The starting design is a 71-residue minibinder that rests two helices against its target, a putative gamma-glutamylcyclotransferase.

Target sequence: MIKLFTYGSLQHDDVQENLFGRVLHGTPERIIGYELKRIQIEEEFGIVHYPVIVETENPADFIDGMVYNVTEKELHQADLYEGMHYKRVEVHLNSNQKAWAYSAADLTHF

Starting binder: SKEKEKLIENLGRRTVEYQTLLPAFLIKKKEVEEEEDEEEKEELEDEEAYLQAKVAKAVLIIEELIKLIAQ

A model of the two together, with the target as the first chain:
Amino acid sequence: MIKLFTYGSLQHDDVQENLFGRVLHGTPERIIGYELKRIQIEEEFGIVHYPVIVETENPADFIDGMVYNVTEKELHQADLYEGMHYKRVEVHLNSNQKAWAYSAADLTHF
Amino acid sequence: SKEKEKLIENLGRRTVEYQTLLPAFLIKKKEVEEEEDEEEKEELEDEEAYLQAKVAKAVLIIEELIKLIAQ
Repeated sequence: MIKLFTYGSLQHDDVQENLFGRVLHGTPERIIGYELKRIQIEEEFGIVHYPVIVETENPADFIDGMVYNVTEKELHQADLYEGMHYKRVEVHLNSNQKAWAYSAADLTHF
Repeated sequence: SKEKEKLIENLGRRTVEYQTLLPAFLIKKKEVEEEEDEEEKEELEDEEAYLQAKVAKAVLIIEELIKLIAQ
């Protein structure tokens, strides 16, 4: 099983049901050295705002979120759902475990 | 307001997108269920996965737009 740290819409039960075909059991967690930002992305039907995490190198910065155990297939579904504006990165949880999380694919748009 | 009018316009376009994506996904899902050739089935499953993710995102965006319009 793969650990996925979430801080956005992947936490929503309806998104999980639509995307994975099931609702996941999550555990509250925190990642250190990140801050939450919003980016604007122009899409076919208008501008959409997306939350992203950005590494800060400051251990006082943190993001609270949820960690889920997912299958490889479900992780692939999450990659497709998040799309080209996110990249998957490995983060360290406050519990000293590792997990995947989605970060901005291009930081030059801030 | 002009801002709300733009949100309503965006919602309309997103709804049309969803109305296209959902039937395409459901058709692909049925094609996967009926395919017996392992190589063909795998290719169809990749297409199904893509469409499923697009449907999930479209639903989310529509729900967010509805909330913004209702504010």

On the binder's first helix, R13, R14 and E17 gather around the target's loop residue F45, and R14 forms a salt bridge with target E43. On the second, Q52, A53, A56, K57, L60 and E63 face a mostly helical surface. Every structure and binding effect here comes from computation, not experiment.

## Variant 1: position 17

Imagine changing only E to I at position 17. How would affinity compare?

Prediction: Much lower than the starting design's.

E17 lies against target F45, whereas the variant cannot be placed reliably on the target. Isoleucine might seem a natural partner for a ring, but its branched shape may be a poor substitute for glutamate's flexible stem.

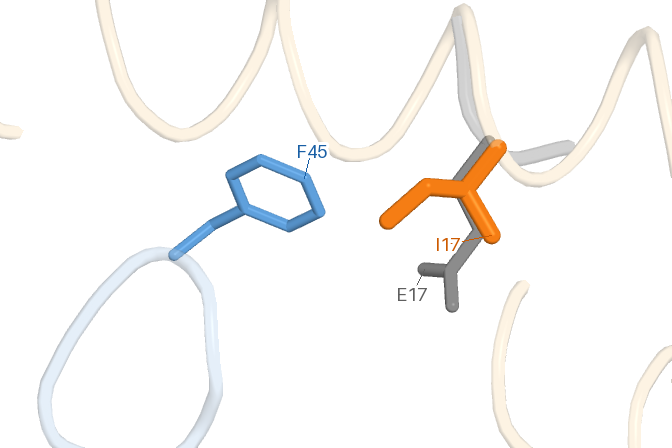
E to I at position 17 beside target F45, with the old side chain gray, the new one orange and target residues blue. Dashes in these pictures mark polar contacts in a single prediction; only those that persist from model to model count as bonds in the text.

## Variant 2: positions 52 and 53

Do Q to N at position 52 and A to D at position 53 improve the fit?

Prediction: No, binding worsens greatly.

Q52 hydrogen-bonds to target Q77 and the backbone of N18 and L19, while A53 nestles against target L80 and Y81. No convincing complex remains. Asparagine may fall short, or aspartate may bury a charge; we cannot separate the two.

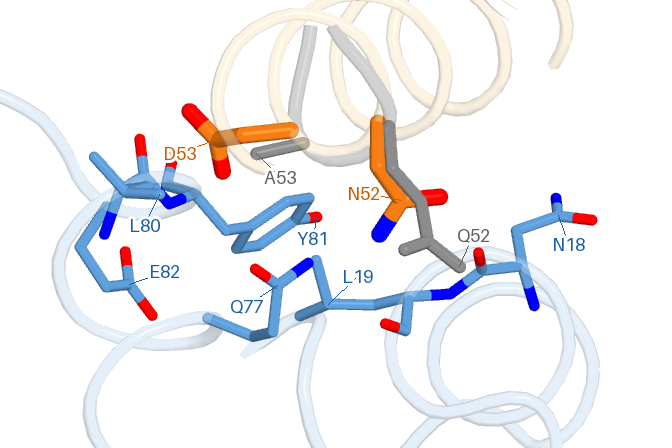
Both swaps overlaid on the earlier pose, near target N18, L19, Q77, L80 and Y81.

## Variant 3: position 53

Does A to G at position 53 make binding better?

Prediction: No, it binds far worse.

Glycine removes the methyl group that meets target L80 and Y81, and the binder's placement becomes uncertain. Lost packing and a floppier helix are both plausible causes.

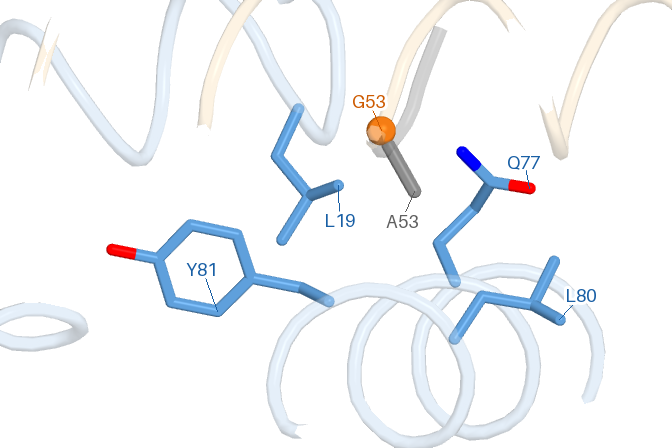
A to G at position 53 on the earlier pose, with target L19, Q77, L80 and Y81.

## Variant 4: position 60

With L to F at position 60, does the binder hold on more tightly?

Prediction: Seemingly yes, and by a wide margin.

L60 touches target S9 and V15. Phenylalanine keeps both and reaches target H12 as well, so its broad ring probably covers surface that leucine leaves open. This becomes the running best, and F60 carries forward.

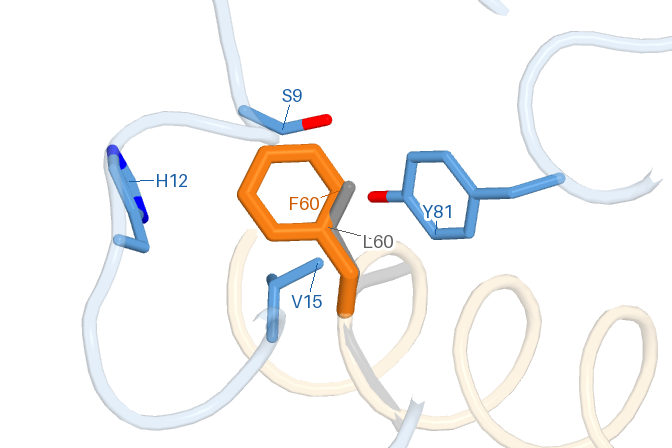
L to F at position 60, with target S9, H12, V15 and Y81.

## Variant 5: positions 14 and 53

How does binding shift, if at all, with R to K at position 14 and A to G at position 53?

Prediction: Sharply downward.

R14 pairs with target E43 and leans on F45, and A53 meets target L80 and Y81. The variant has no dependable bound arrangement. Since G53 alone hurts the starting design, we learn little about lysine.

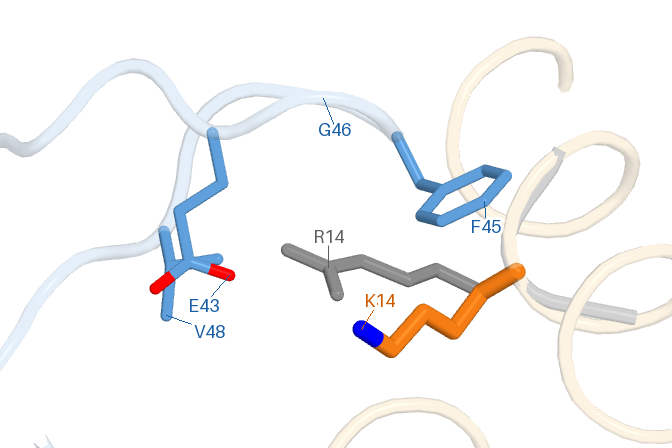
R to K at position 14 on the earlier pose, with target E43, F45, G46 and V48.

## Variant 6: position 53

Is the variant with A to Y at position 53 stronger or weaker than the running best?

Prediction: A far weaker binder.

Alanine fits against target L80 and Y81, but with tyrosine no clear docking emerges. The site probably lacks room for a ring.

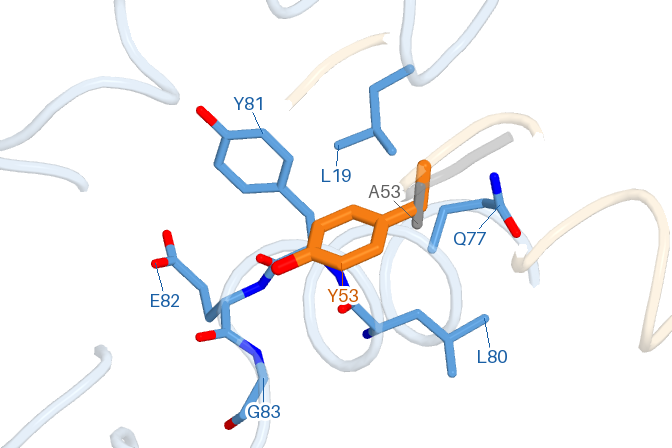
A to Y at position 53 on the earlier pose, near target L19, Q77, L80 and Y81.

## Variant 7: position 13

Suppose the only swap is R to A at position 13. How would affinity compare?

Prediction: Roughly unchanged.

Alanine still touches target F45, suggesting that arginine's length and charge add little. The running best keeps R13.

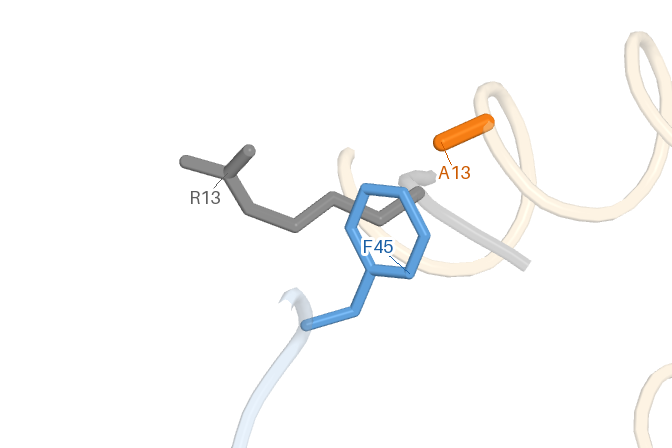
R to A at position 13, beside target F45.

## Variant 8: position 53

Does A to V at position 53 improve complementarity?

Prediction: No, binding is much worse.

Valine's chemistry should suit alanine's neighbours, target L80 and Y81, yet the modelled complex is unreliable. Even two extra methyl groups may crowd this spot.

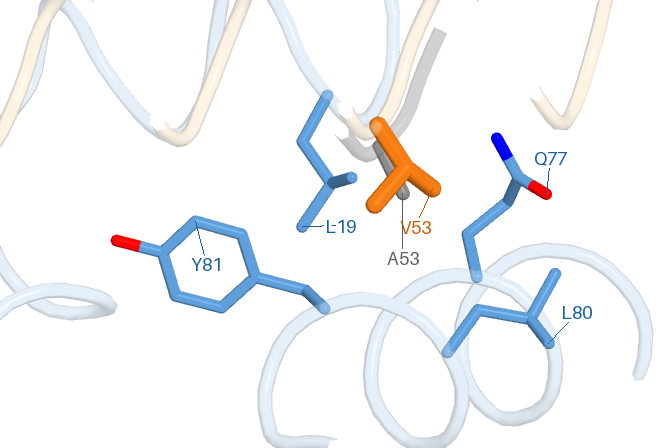
A to V at position 53, with target L19, Q77, L80 and Y81.

## Variant 9: positions 49 and 53

Do A to I at position 49 and A to G at position 53 help binding?

Prediction: No, it falls steeply.

A49 only grazes target Q77 and L80, while A53 sits against L80 and Y81. The variant finds no trustworthy seat. Isoleucine evidently fails to rescue G53, though its own effect is unknown.

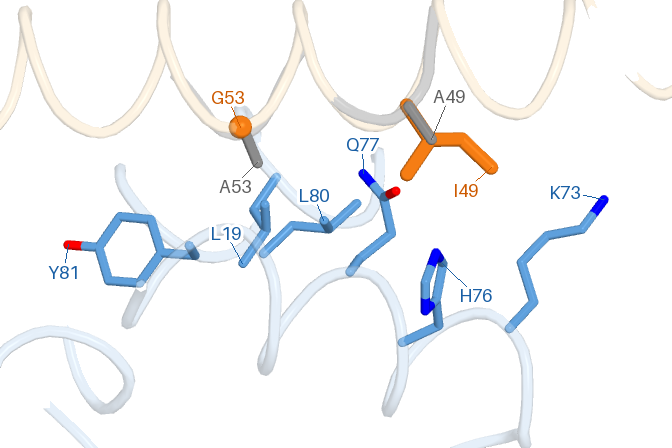
The swaps at positions 49 and 53 on the earlier pose, near target H76, Q77, L80 and Y81.

## Variant 10: positions 59 and 60

With V to Q at position 59 and F to Y at position 60, is the grip tighter?

Prediction: Seemingly not; it stays similar.

V59 brushes target N18, and glutamine hydrogen-bonds to it. Tyrosine keeps phenylalanine's contacts with target S9, H12 and V15. Either ring appears acceptable, although the swaps could offset each other. Neither is kept.

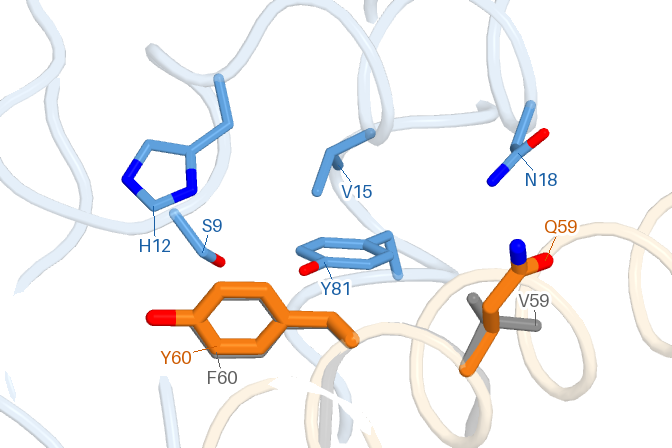
V to Q at position 59 and F to Y at position 60, near target S9, H12, V15 and N18.

## Variant 11: position 57

How does binding respond, if at all, to K to I at position 57?

Prediction: It drops a long way.

K57 lies along target Y81; with isoleucine, the binding mode is uncertain. Lysine's slender chain may follow the ring in a way a branched one cannot.

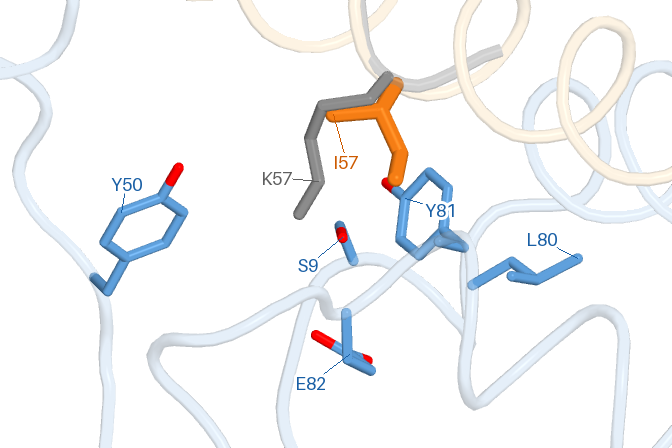
K to I at position 57 on the earlier pose, with target S9, Y50, L80, Y81 and E82.

## Variant 12: position 49

Does A to S at position 49 give a stronger binder or a weaker one?

Prediction: Neither; it binds about equally.

Alanine scarcely reaches target Q77 and L80, and serine adds a hydrogen bond to Q77. That bond may only replace one with water. A49 stays.

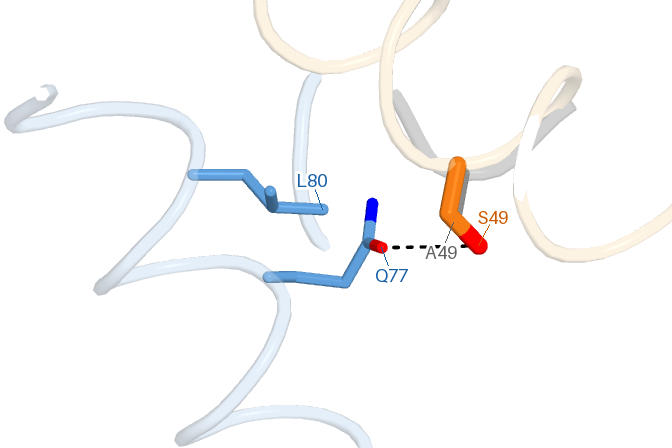
A to S at position 49, with target Q77 and L80.

## Variant 13: position 13

Picture the running best with R to V at position 13. Where would its affinity stand?

Prediction: At a comparable level.

Valine contacts target F45 as arginine and alanine do, so side-chain shape seems to matter little here. The swap is not retained.

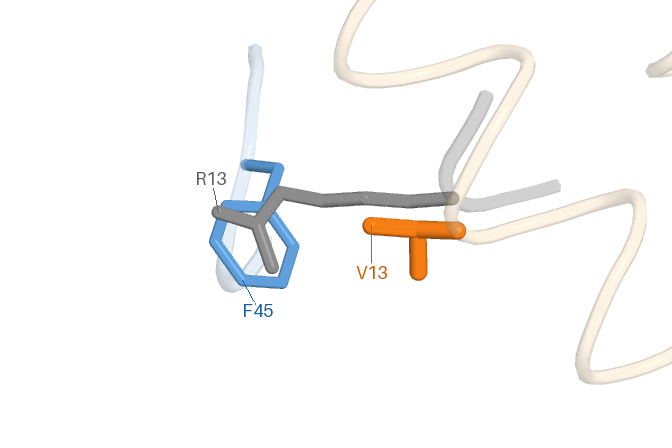
R to V at position 13, beside target F45.

## Variant 14: position 53

Does A to T at position 53 make the surfaces match better?

Prediction: No, binding worsens severely.

Alanine's fit against target L80 and Y81 gives way to an uncertain placement. Threonine branches like valine and probably crowds the site too. With glycine apparently too small and tyrosine too large, a single methyl looks like the preferred size.

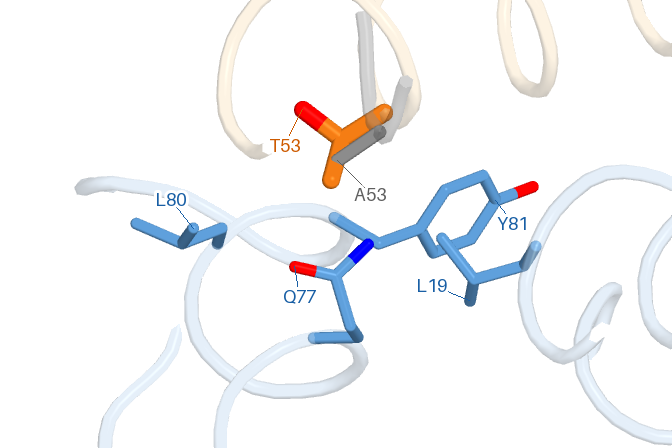
A to T at position 53, with target L19, Q77, L80 and Y81.

## Variant 15: position 10

Does N to Q at position 10 make the binder bind better?

Prediction: Yes, binding goes up.

N10 just skims target F45. Glutamine settles against F45 and G46 and hydrogen-bonds to the backbone of target I47. Its extra methylene likely brings the amide within reach. Q10 joins F60 in the running best.

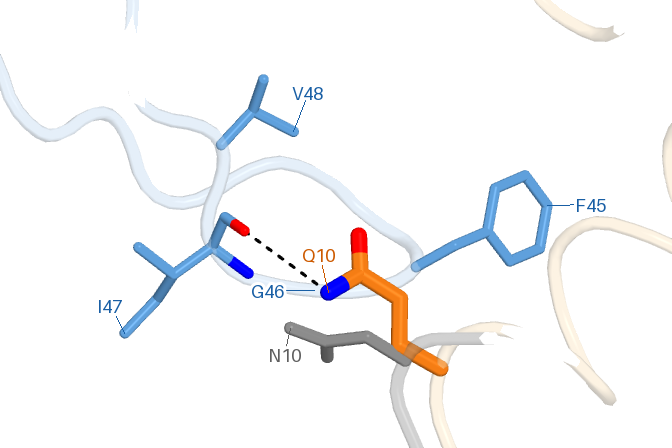
N to Q at position 10, with target F45, G46, I47 and V48.

## Variant 16: positions 46 and 63

With D to E at position 46 and E to K at position 63, does the binder hold more firmly?

Prediction: Seemingly yes.

Binder D46 has no steady partner, whereas the longer glutamate touches and hydrogen-bonds to target H76. E63 puts a negative charge near target D14, and lysine turns that encounter into a salt bridge. Either swap or both could explain the gain, and both enter the running best.

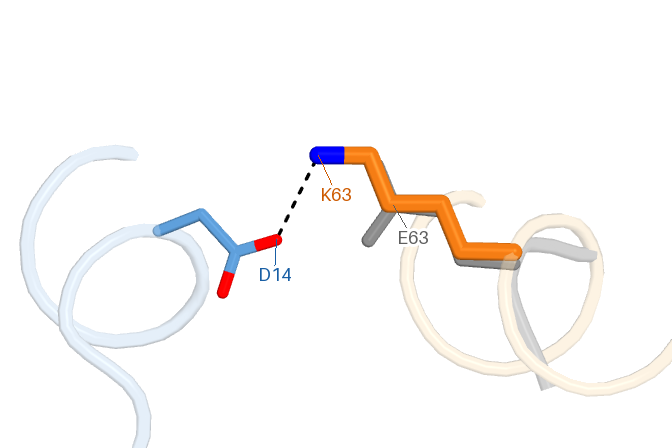
E to K at position 63, beside target D14.

## Variant 17: position 56

Which way, if any, does binding move with A to L at position 56?

Prediction: Far downward.

A56 tucks among target N18, L19 and Y81; leucine keeps only the first two. Binder Q52 also loses its hydrogen bonds to target L19 and Q77. On the first helix, R14 leaves target F45, V16 meets it, and E17 nears the like-charged target E43. The added bulk seems to shift the whole binder.

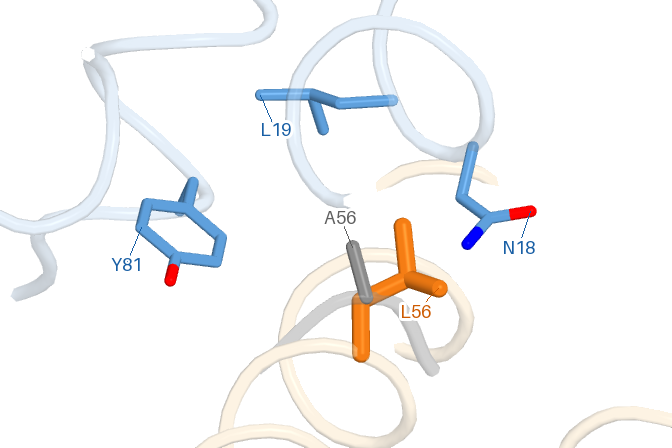
A to L at position 56, with target N18, L19 and Y81.

## Variant 18: position 13

Which better describes the variant with R to K at position 13, stronger or weaker?

Prediction: Neither; binding is about equivalent.

Lysine preserves the contact with target F45, as every residue tried here does, which points to a tolerant position. R13 remains.

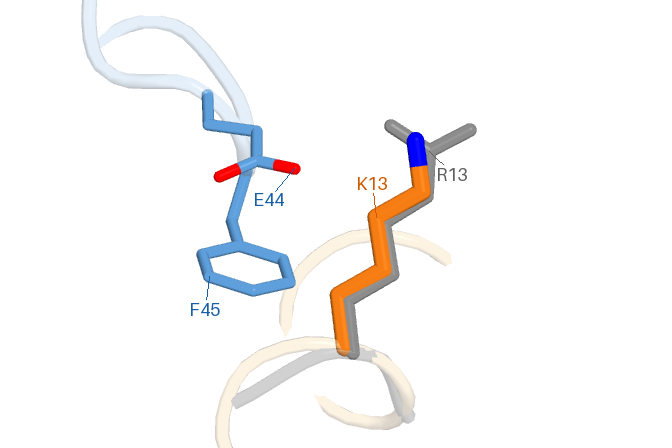
R to K at position 13, with target E44 and F45.

## Variant 19: position 52

Imagine changing only Q to F at position 52. How would affinity compare?

Prediction: Much lower than the running best's.

Phenylalanine rests on target N18 and L19 but cannot make glutamine's hydrogen bonds to their backbone or to Q77. Binder A56 loses touch with N18 and L19, although K57 gains a bond to the backbone of target Y81. Packing apparently cannot replace this polar anchor.

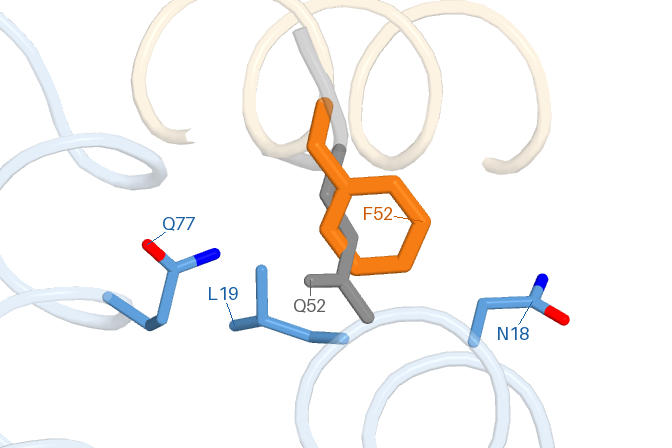
Q to F at position 52, with target N18, L19 and Q77.

## The overall best

Variant 16 ranks highest, with predicted binding far better than the start's. It carries N to Q at position 10, D to E at position 46, L to F at position 60 and E to K at position 63.

Final binder: SKEKEKLIEQLGRRTVEYQTLLPAFLIKKKEVEEEEDEEEKEELEEEEAYLQAKVAKAVFIIKELIKLIAQ

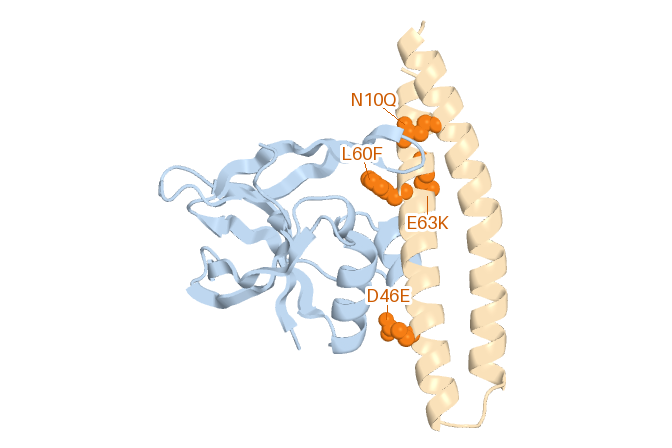
The final complex, with the target pale blue, the binder pale orange and side chains that differ from the start as orange spheres.

So what does this target want? On the binder's second helix, the predictions favor glutamine at 52 to hydrogen-bond with target N18, L19 and Q77, alanines at 53 and 56 for a close approach around target Y81, and lysine at 57 along that ring. They favor an aromatic side chain at 60, over target S9, H12 and V15. Tested only as a pair, E46 and K63 suit target H76 and D14.

On the first helix, they favor keeping R14 and E17 around target F45, with R14 paired to target E43, though R14 is never varied alone. Glutamine is preferred at 10, even if only its packing on target G46 persists in the final model. Position 13 accepts varied side chains, and the variants adding a hydrogen bond at 49 or 59 bring no clear predicted gain.

The predictions argue against shrinking or enlarging A53, adding bulk at 56, and trading the binder's E17, Q52 or K57 for the hydrophobic residues tried there.